# Designing a minibinder against a SWIM zinc finger protein

A surface that mixes exposed hydrocarbon with charged groups poses a chemical problem: a binder must cover the first without stranding the second away from water. The target here, a SWIM zinc finger family protein from Bacillales, presents methionines, leucines and isoleucines among lysines and aspartates. All structures and binding effects that follow are computed rather than measured.

Target sequence: MTNTDMLINSLDRAMMESLKVFRQGSVGSEQNFVVVNHENQDAYEVVVDNGIIQKCTCPHSTHRKAVCKHMLKVSMKMKMDIEQLKRVEF

Starting minibinder, 87 residues: GKKKGFFDAIMEAMIAVVARYSKDGDAPEKLKKLLESEDFDVDEFSDQFRKFKKSLSKKDAKEMMKDVKKGFRKVLKKFGFDVDDDD

The two are predicted to dock like this:
Amino acid sequence: MTNTDMLINSLDRAMMESLKVFRQGSVGSEQNFVVVNHENQDAYEVVVDNGIIQKCTCPHSTHRKAVCKHMLKVSMKMKMDIEQLKRVEF
Amino acid sequence: GKKKGFFDAIMEAMIAVVARYSKDGDAPEKLKKLLESEDFDVDEFSDQFRKFKKSLSKKDAKEMMKDVKKGFRKVLKKFGFDVDDDD
Repeated sequence: MTNTDMLINSLDRAMMESLKVFRQGSVGSEQNFVVVNHENQDAYEVVVDNGIIQKCTCPHSTHRKAVCKHMLKVSMKMKMDIEQLKRVEF
Repeated sequence: GKKKGFFDAIMEAMIAVVARYSKDGDAPEKLKKLLESEDFDVDEFSDQFRKFKKSLSKKDAKEMMKDVKKGFRKVLKKFGFDVDDDD
């Protein structure tokens, strides 16, 4: 599966799954979010620093080193530019 | 207008597809109002999109999601992602 195909699938999941984004707080320039999936009760942390997503703790992000649905949902909530999403390093 | 961002383009592509499947235009108009709201809430946008999808037959919902993914590909290509030709 290509990176673009993974991104399309993650966009689909971000919109179709029952994901809720909760802002946990900030430390300096770093903002922390928890994304809860009410379909399976999973909860994962997304870290944003200066408007750039740093990481998500979910298996998709950590194992496939790719943008996951949780990152995308936070990106949509924050109305990030696509350049900020392209800067994610794995 | 102003240059539209990537995620605005993604959600507009979803609205355009919803408009093709909506008989009365209520769902695409509601989604459009949510997207244009000063207090935009992506969770509510997603919930309303999912509600509309559930109102369709299984066949129509499957076809709509196929069209949504095509729309996503076009937006990704427009914003410089390498969109592979699977066919």

Each design carries mutations in the binder and is compared with the reference, the best design so far.

## Helix 3 and the C-terminal tail

Asp47Ser leaves predicted binding unchanged. The aspartate in helix 3 forms a salt bridge with target Lys20, whereas serine finds no lasting partner. Exposed ion pairs often gain little over hydration, which may explain the tolerance.

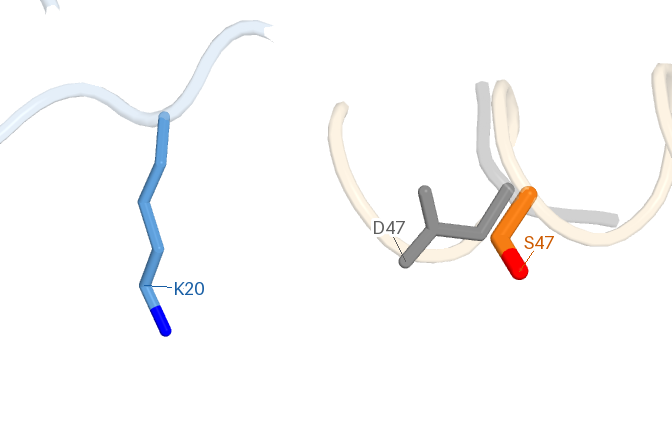
Asp47Ser near target Lys20, with the old side chain gray, the new one orange and target residues blue. Throughout, dashed lines are the polar contacts of just the one model drawn; a bond that most other predictions lack is treated as absent in the text.

Asp86Asn also makes no difference to predicted binding. Neither side chain holds a steady contact from this position in the tail, so its charge appears unimportant.

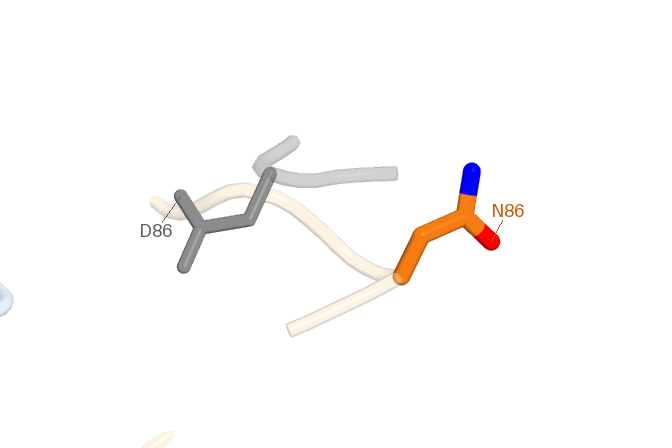
Asp86Asn, with the old binder overlaid on the new pose and no target residue close enough to draw.

Ser46Tyr is predicted to bind worse. Serine lies against target Met15 and hydrogen-bonds to Lys73. Tyrosine reaches further, to target Ala14 and Met76, but gives up that hydrogen bond, while binder Val42, Asp43 and Phe45 lose contacts. The ring probably crowds helix 3, and the starting design remains the reference.

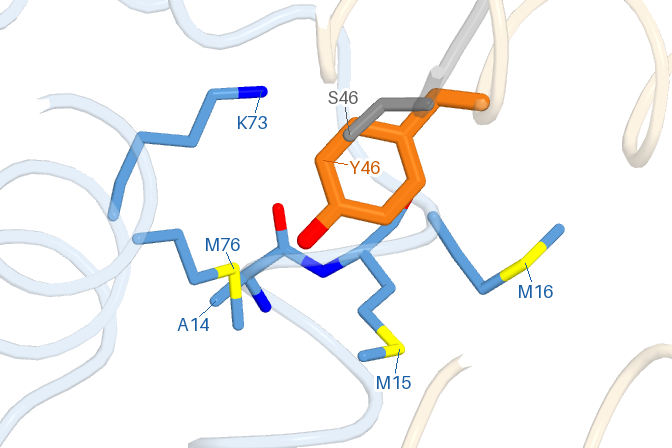
Ser46Tyr with target Ala14, Met15, Met16, Lys73 and Met76.

## The hydrophobic face and its borders

With Phe6Ile + Leu35Asp, predicted binding is unchanged. Isoleucine takes over phenylalanine's contact with target Ile82, and position 35 in helix 2 loses only a glancing touch on target Lys79. Neither original side chain seems essential.

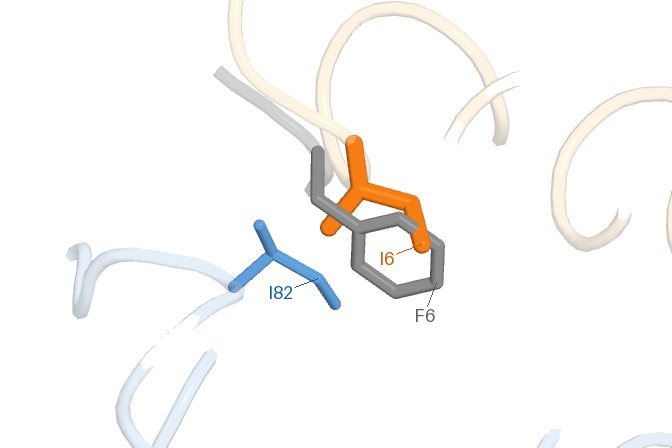
Phe6Ile beside target Ile82.

Asp26Lys + Leu76Phe performs on a par with the reference in silico. Loop position 26 makes no steady contact with either charge. In helix 4, phenylalanine keeps leucine's contacts with target Leu7 and Ile8 and adds Thr4 and Leu11, without a net gain for the pair.

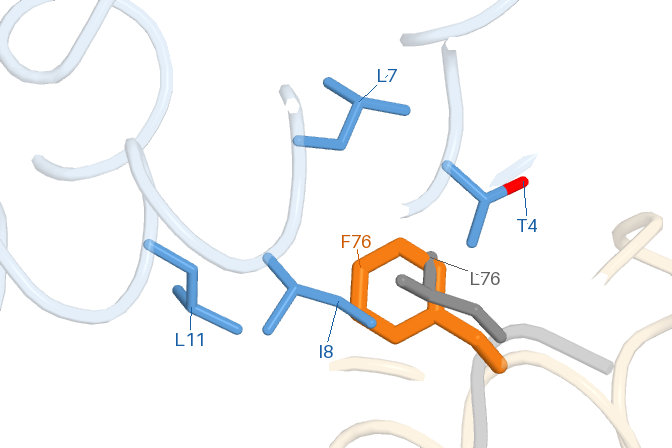
Leu76Phe with target Thr4, Leu7, Ile8 and Leu11.

Asp47Leu has no appreciable effect on predicted binding. The salt bridge to target Lys20 disappears again and nothing replaces it. Since polar and hydrophobic substitutes both pass, this ion pair looks dispensable.

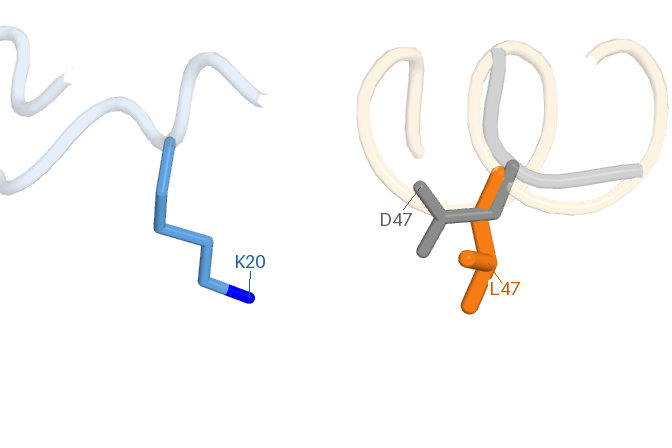
Asp47Leu near target Lys20.

For Met14Leu, predicted binding stays level. Both side chains rest on target Met15 from helix 1, and binder Met11 now touches target Met15 and Met76. Either aliphatic shape apparently serves.

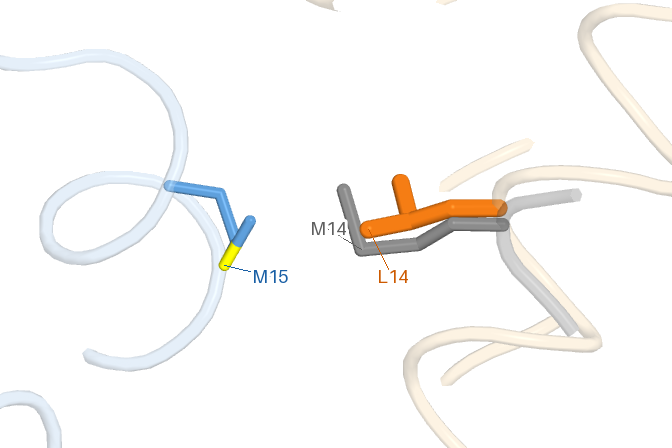
Met14Leu against target Met15.

Val42Trp is predicted to bind about as well as the reference. Valine in helix 3 contacts target Lys73, Met76 and Lys77, while the larger indole keeps only Met76. Binder Ser46 trades its hydrogen bond to target Lys73 for one to the Met15 backbone, suggesting rearrangement without benefit.

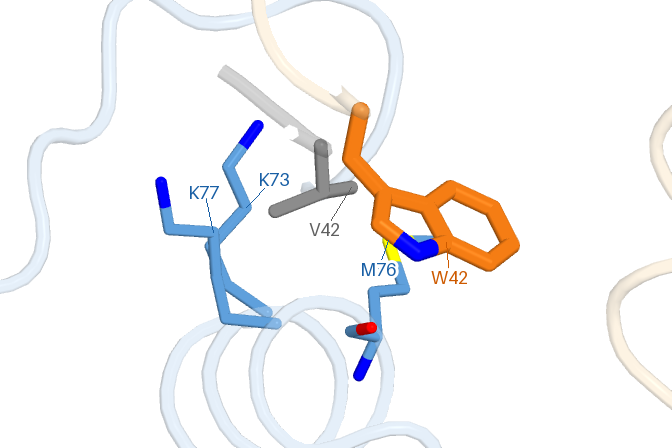
Val42Trp with target Lys73, Met76 and Lys77.

Phe7His + Phe81Tyr leaves predicted binding where it was. Phe7 in helix 1 sits among target Leu72, Ser75, Met76, Met80 and Leu85. Histidine loses the leucines but hydrogen-bonds to Ser75 and the Met80 backbone, perhaps in compensation. Binder Tyr81 preserves the contacts with target Leu7, Ile82 and Lys86.

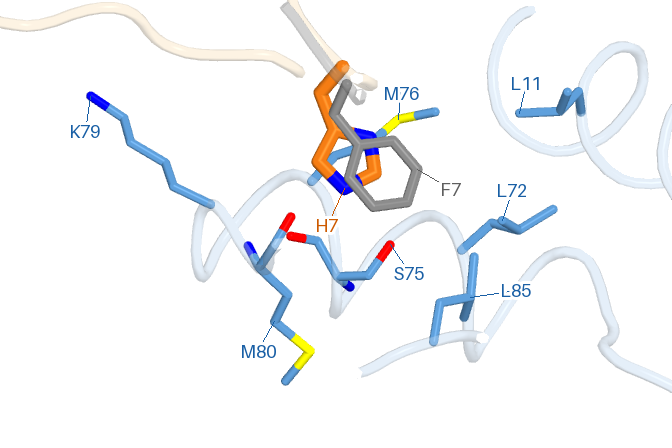
Phe7His among target Leu11, Leu72, Ser75, Met76, Lys79, Met80 and Leu85.

Asp43Leu + Phe72Trp likewise yields unchanged predicted binding. Leucine lies against target Lys20, as aspartate does. Tryptophan in helix 4 extends the contact with target Ile8 and Leu11 to Asp12 and Met15, but binder Phe45 loses Met15. Gains and losses may cancel. None of the mutations so far is carried forward.

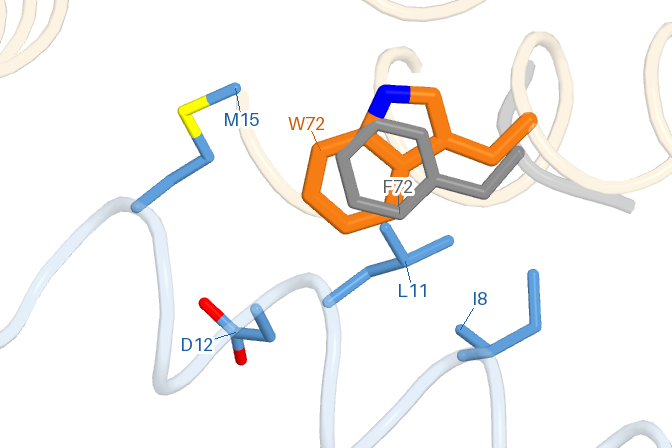
Phe72Trp with target Ile8, Leu11, Asp12 and Met15.

## Helix 3 beside the target strand

Asp43Asn is predicted to strengthen binding and becomes the reference. Asparagine stays against target Lys20 and adds a hydrogen bond to the backbone of Val21. A neutral amide may suit this strand edge because it bonds to backbone at a lower desolvation cost than a carboxylate.

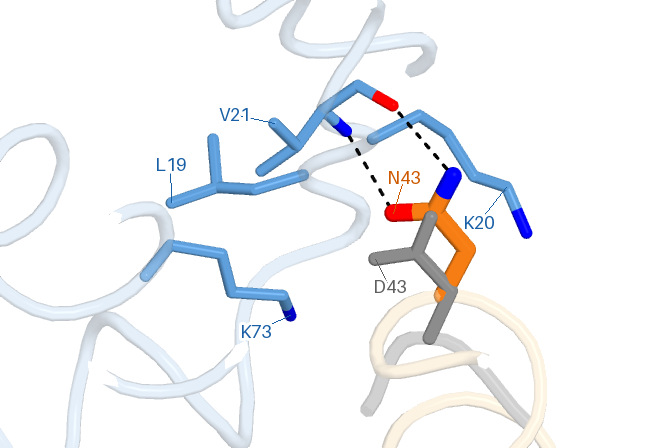
Asp43Asn with target Leu19, Lys20, Val21 and Lys73.

Arg50Thr underperforms this reference in silico and is dropped. Arginine stretches across target Met16 and Glu17, whereas threonine only grazes Met15. The salt bridge from binder Lys69 to target Asp12 also goes. A short side chain probably cannot span the gap.

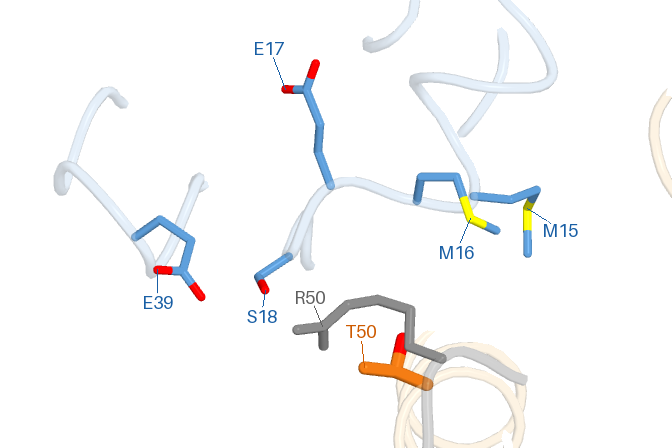
Arg50Thr with target Met15, Met16, Glu17, Ser18 and Glu39.

## The N-terminal segment and helix 4

With Phe6Asp, predicted binding is improved, and the mutation is kept. Phenylalanine simply touches target Ile82; aspartate also hydrogen-bonds to its backbone, despite the like charge of target Asp81 nearby. Binder Phe7 gains target Leu85 and a main-chain hydrogen bond with Met80. Since isoleucine here brought no gain in its paired design, the benefit plausibly comes from polar bonding that seats this segment better.

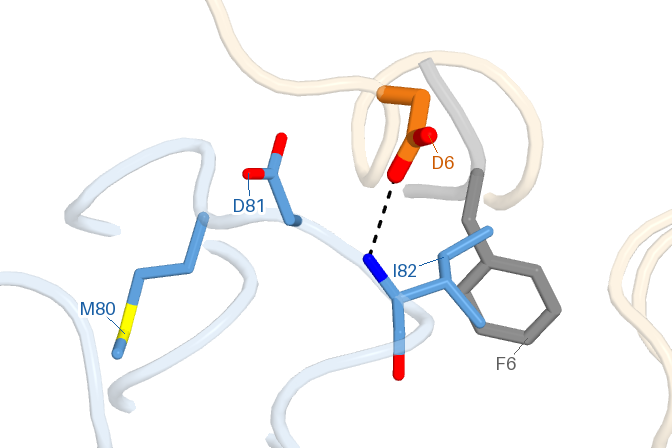
Phe6Asp beside target Met80, Asp81 and Ile82.

Phe7Gln is predicted to weaken binding and is discarded. Of phenylalanine's contacts with target Ser75, Met76, Lys79, Met80, Ile82 and Leu85, glutamine retains only Lys79, and the main-chain hydrogen bond is lost. Given the earlier tolerance of histidine, this pocket seems to need a flat ring more than pure hydrocarbon.

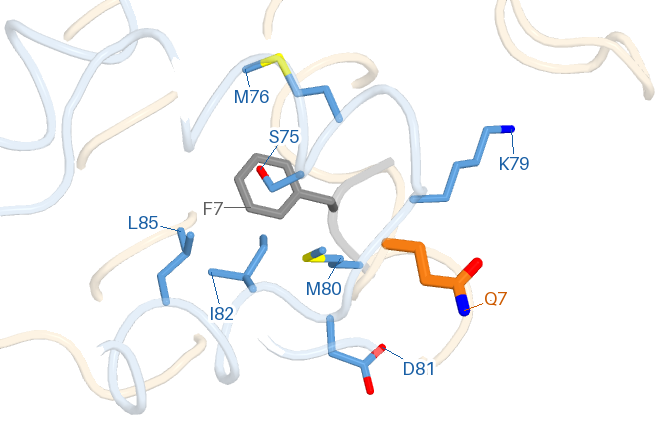
Phe7Gln with target Ser75, Met76, Lys79, Met80, Asp81, Ile82 and Leu85.

Phe72Trp + Leu76Phe outperforms the reference in silico and replaces it. Tryptophan again adds target Asp12 and Met15, while phenylalanine adds Leu11 and Ile82. Elsewhere, binder Asp39 gains a salt bridge with target Lys77. The rings, a helical turn apart, probably cover the hydrophobic face more completely. Each appeared earlier without benefit, but with other partners and an older reference, so neither can be credited alone.

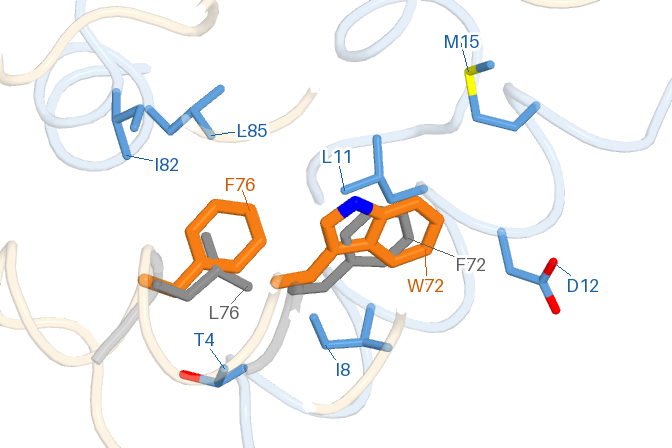
Phe72Trp + Leu76Phe with target Thr4, Ile8, Leu11, Asp12, Met15, Ile82 and Leu85.

## Backbone contacts at the rim

Predicted binding is reduced by Asn43Asp + Asp82Pro. Aspartate exchanges the hydrogen bond to target Val21 for a salt bridge with Lys73, while proline preserves the binder's backbone hydrogen bond to target Thr4. The main-chain link from binder Gly5 to target Ile82 is lost. This design cannot separate the two mutations, and neither is kept.

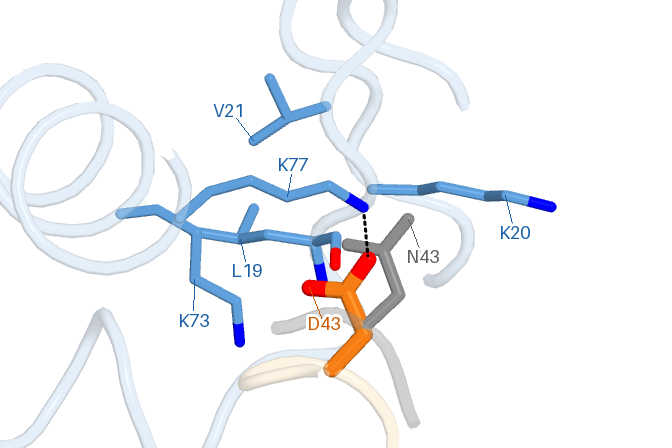
Asn43Asp, from the double mutant, with target Leu19, Lys20, Val21, Lys73 and Lys77.

Asn43Asp alone is also predicted to bind worse, so asparagine stays. Here aspartate keeps the bond to target Val21 and pairs with Lys73, yet binder Gly5 and Asp39 lose their links to target Ile82 and Lys77. The Val21 bond therefore cannot fully explain asparagine's advantage. Desolvating the charge may be costly, though the contacts do not settle this.

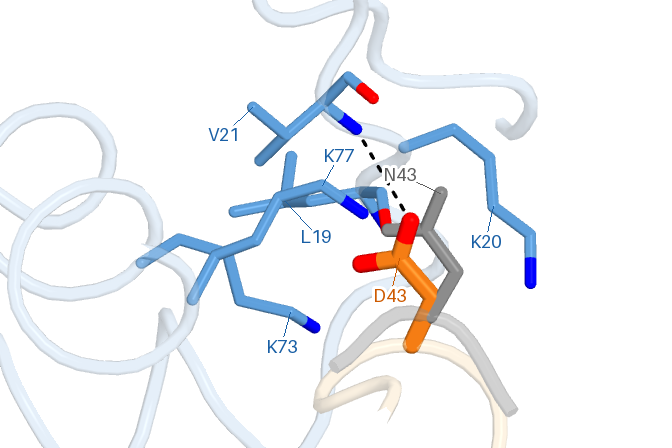
Asn43Asp alone, with target Leu19, Lys20, Val21, Lys73 and Lys77.

Gly5Lys leaves predicted binding unchanged and is not adopted. This loop position hydrogen-bonds to target Ile82 through its main chain, which lysine does equally, without forming a salt bridge.

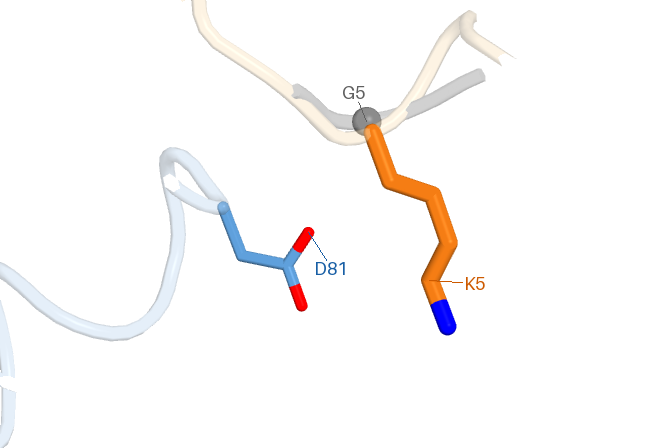
Gly5Lys near target Asp81.

## The whole interface

The best design carries Phe6Asp + Asp43Asn + Phe72Trp + Leu76Phe. It is predicted to bind far better than the starting design, and its interface is modelled with confidence.

Final sequence: GKKKGDFDAIMEAMIAVVARYSKDGDAPEKLKKLLESEDFDVNEFSDQFRKFKKSLSKKDAKEMMKDVKKGWRKVFKKFGFDVDDDD

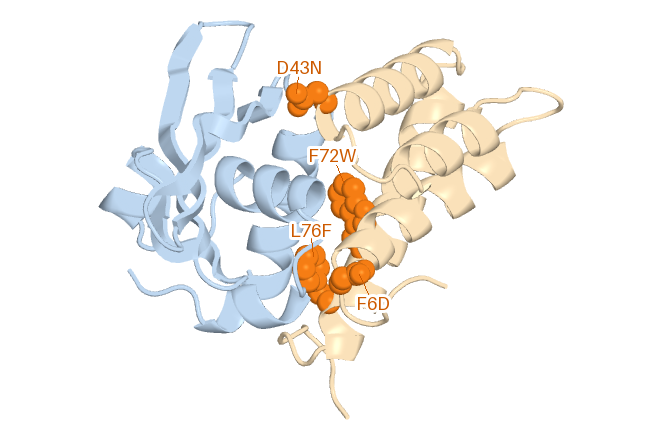
The final complex, with the target pale blue, the binder pale orange and the mutated side chains as orange spheres.

The predictions favor aromatic rings on the target's hydrophobic face. Binder Phe7 fills the pocket around target Met76, Met80 and Leu85, while Trp72 and Phe76 together cover target Leu7, Ile8, Leu11 and Met15. Along helix 3, they favor a neutral amide at 43, a small residue at 46 and arginine's reach at 50. Aspartate is preferred at binder position 6, although its own contacts do not persist in the final model, where the neighboring main chain bonds to target Met80 and Ile82.

The changes to avoid are glutamine at binder position 7, a carboxylate at 43, a bulky ring at 46 and a short side chain at 50. Positions 5, 14, 42, 47 and 86 tolerate the substitutions tried. Salt bridges are a poor guide on this surface: losing the one to target Lys20 has no evident predicted cost, and gaining one to Lys73 accompanies weaker predicted binding.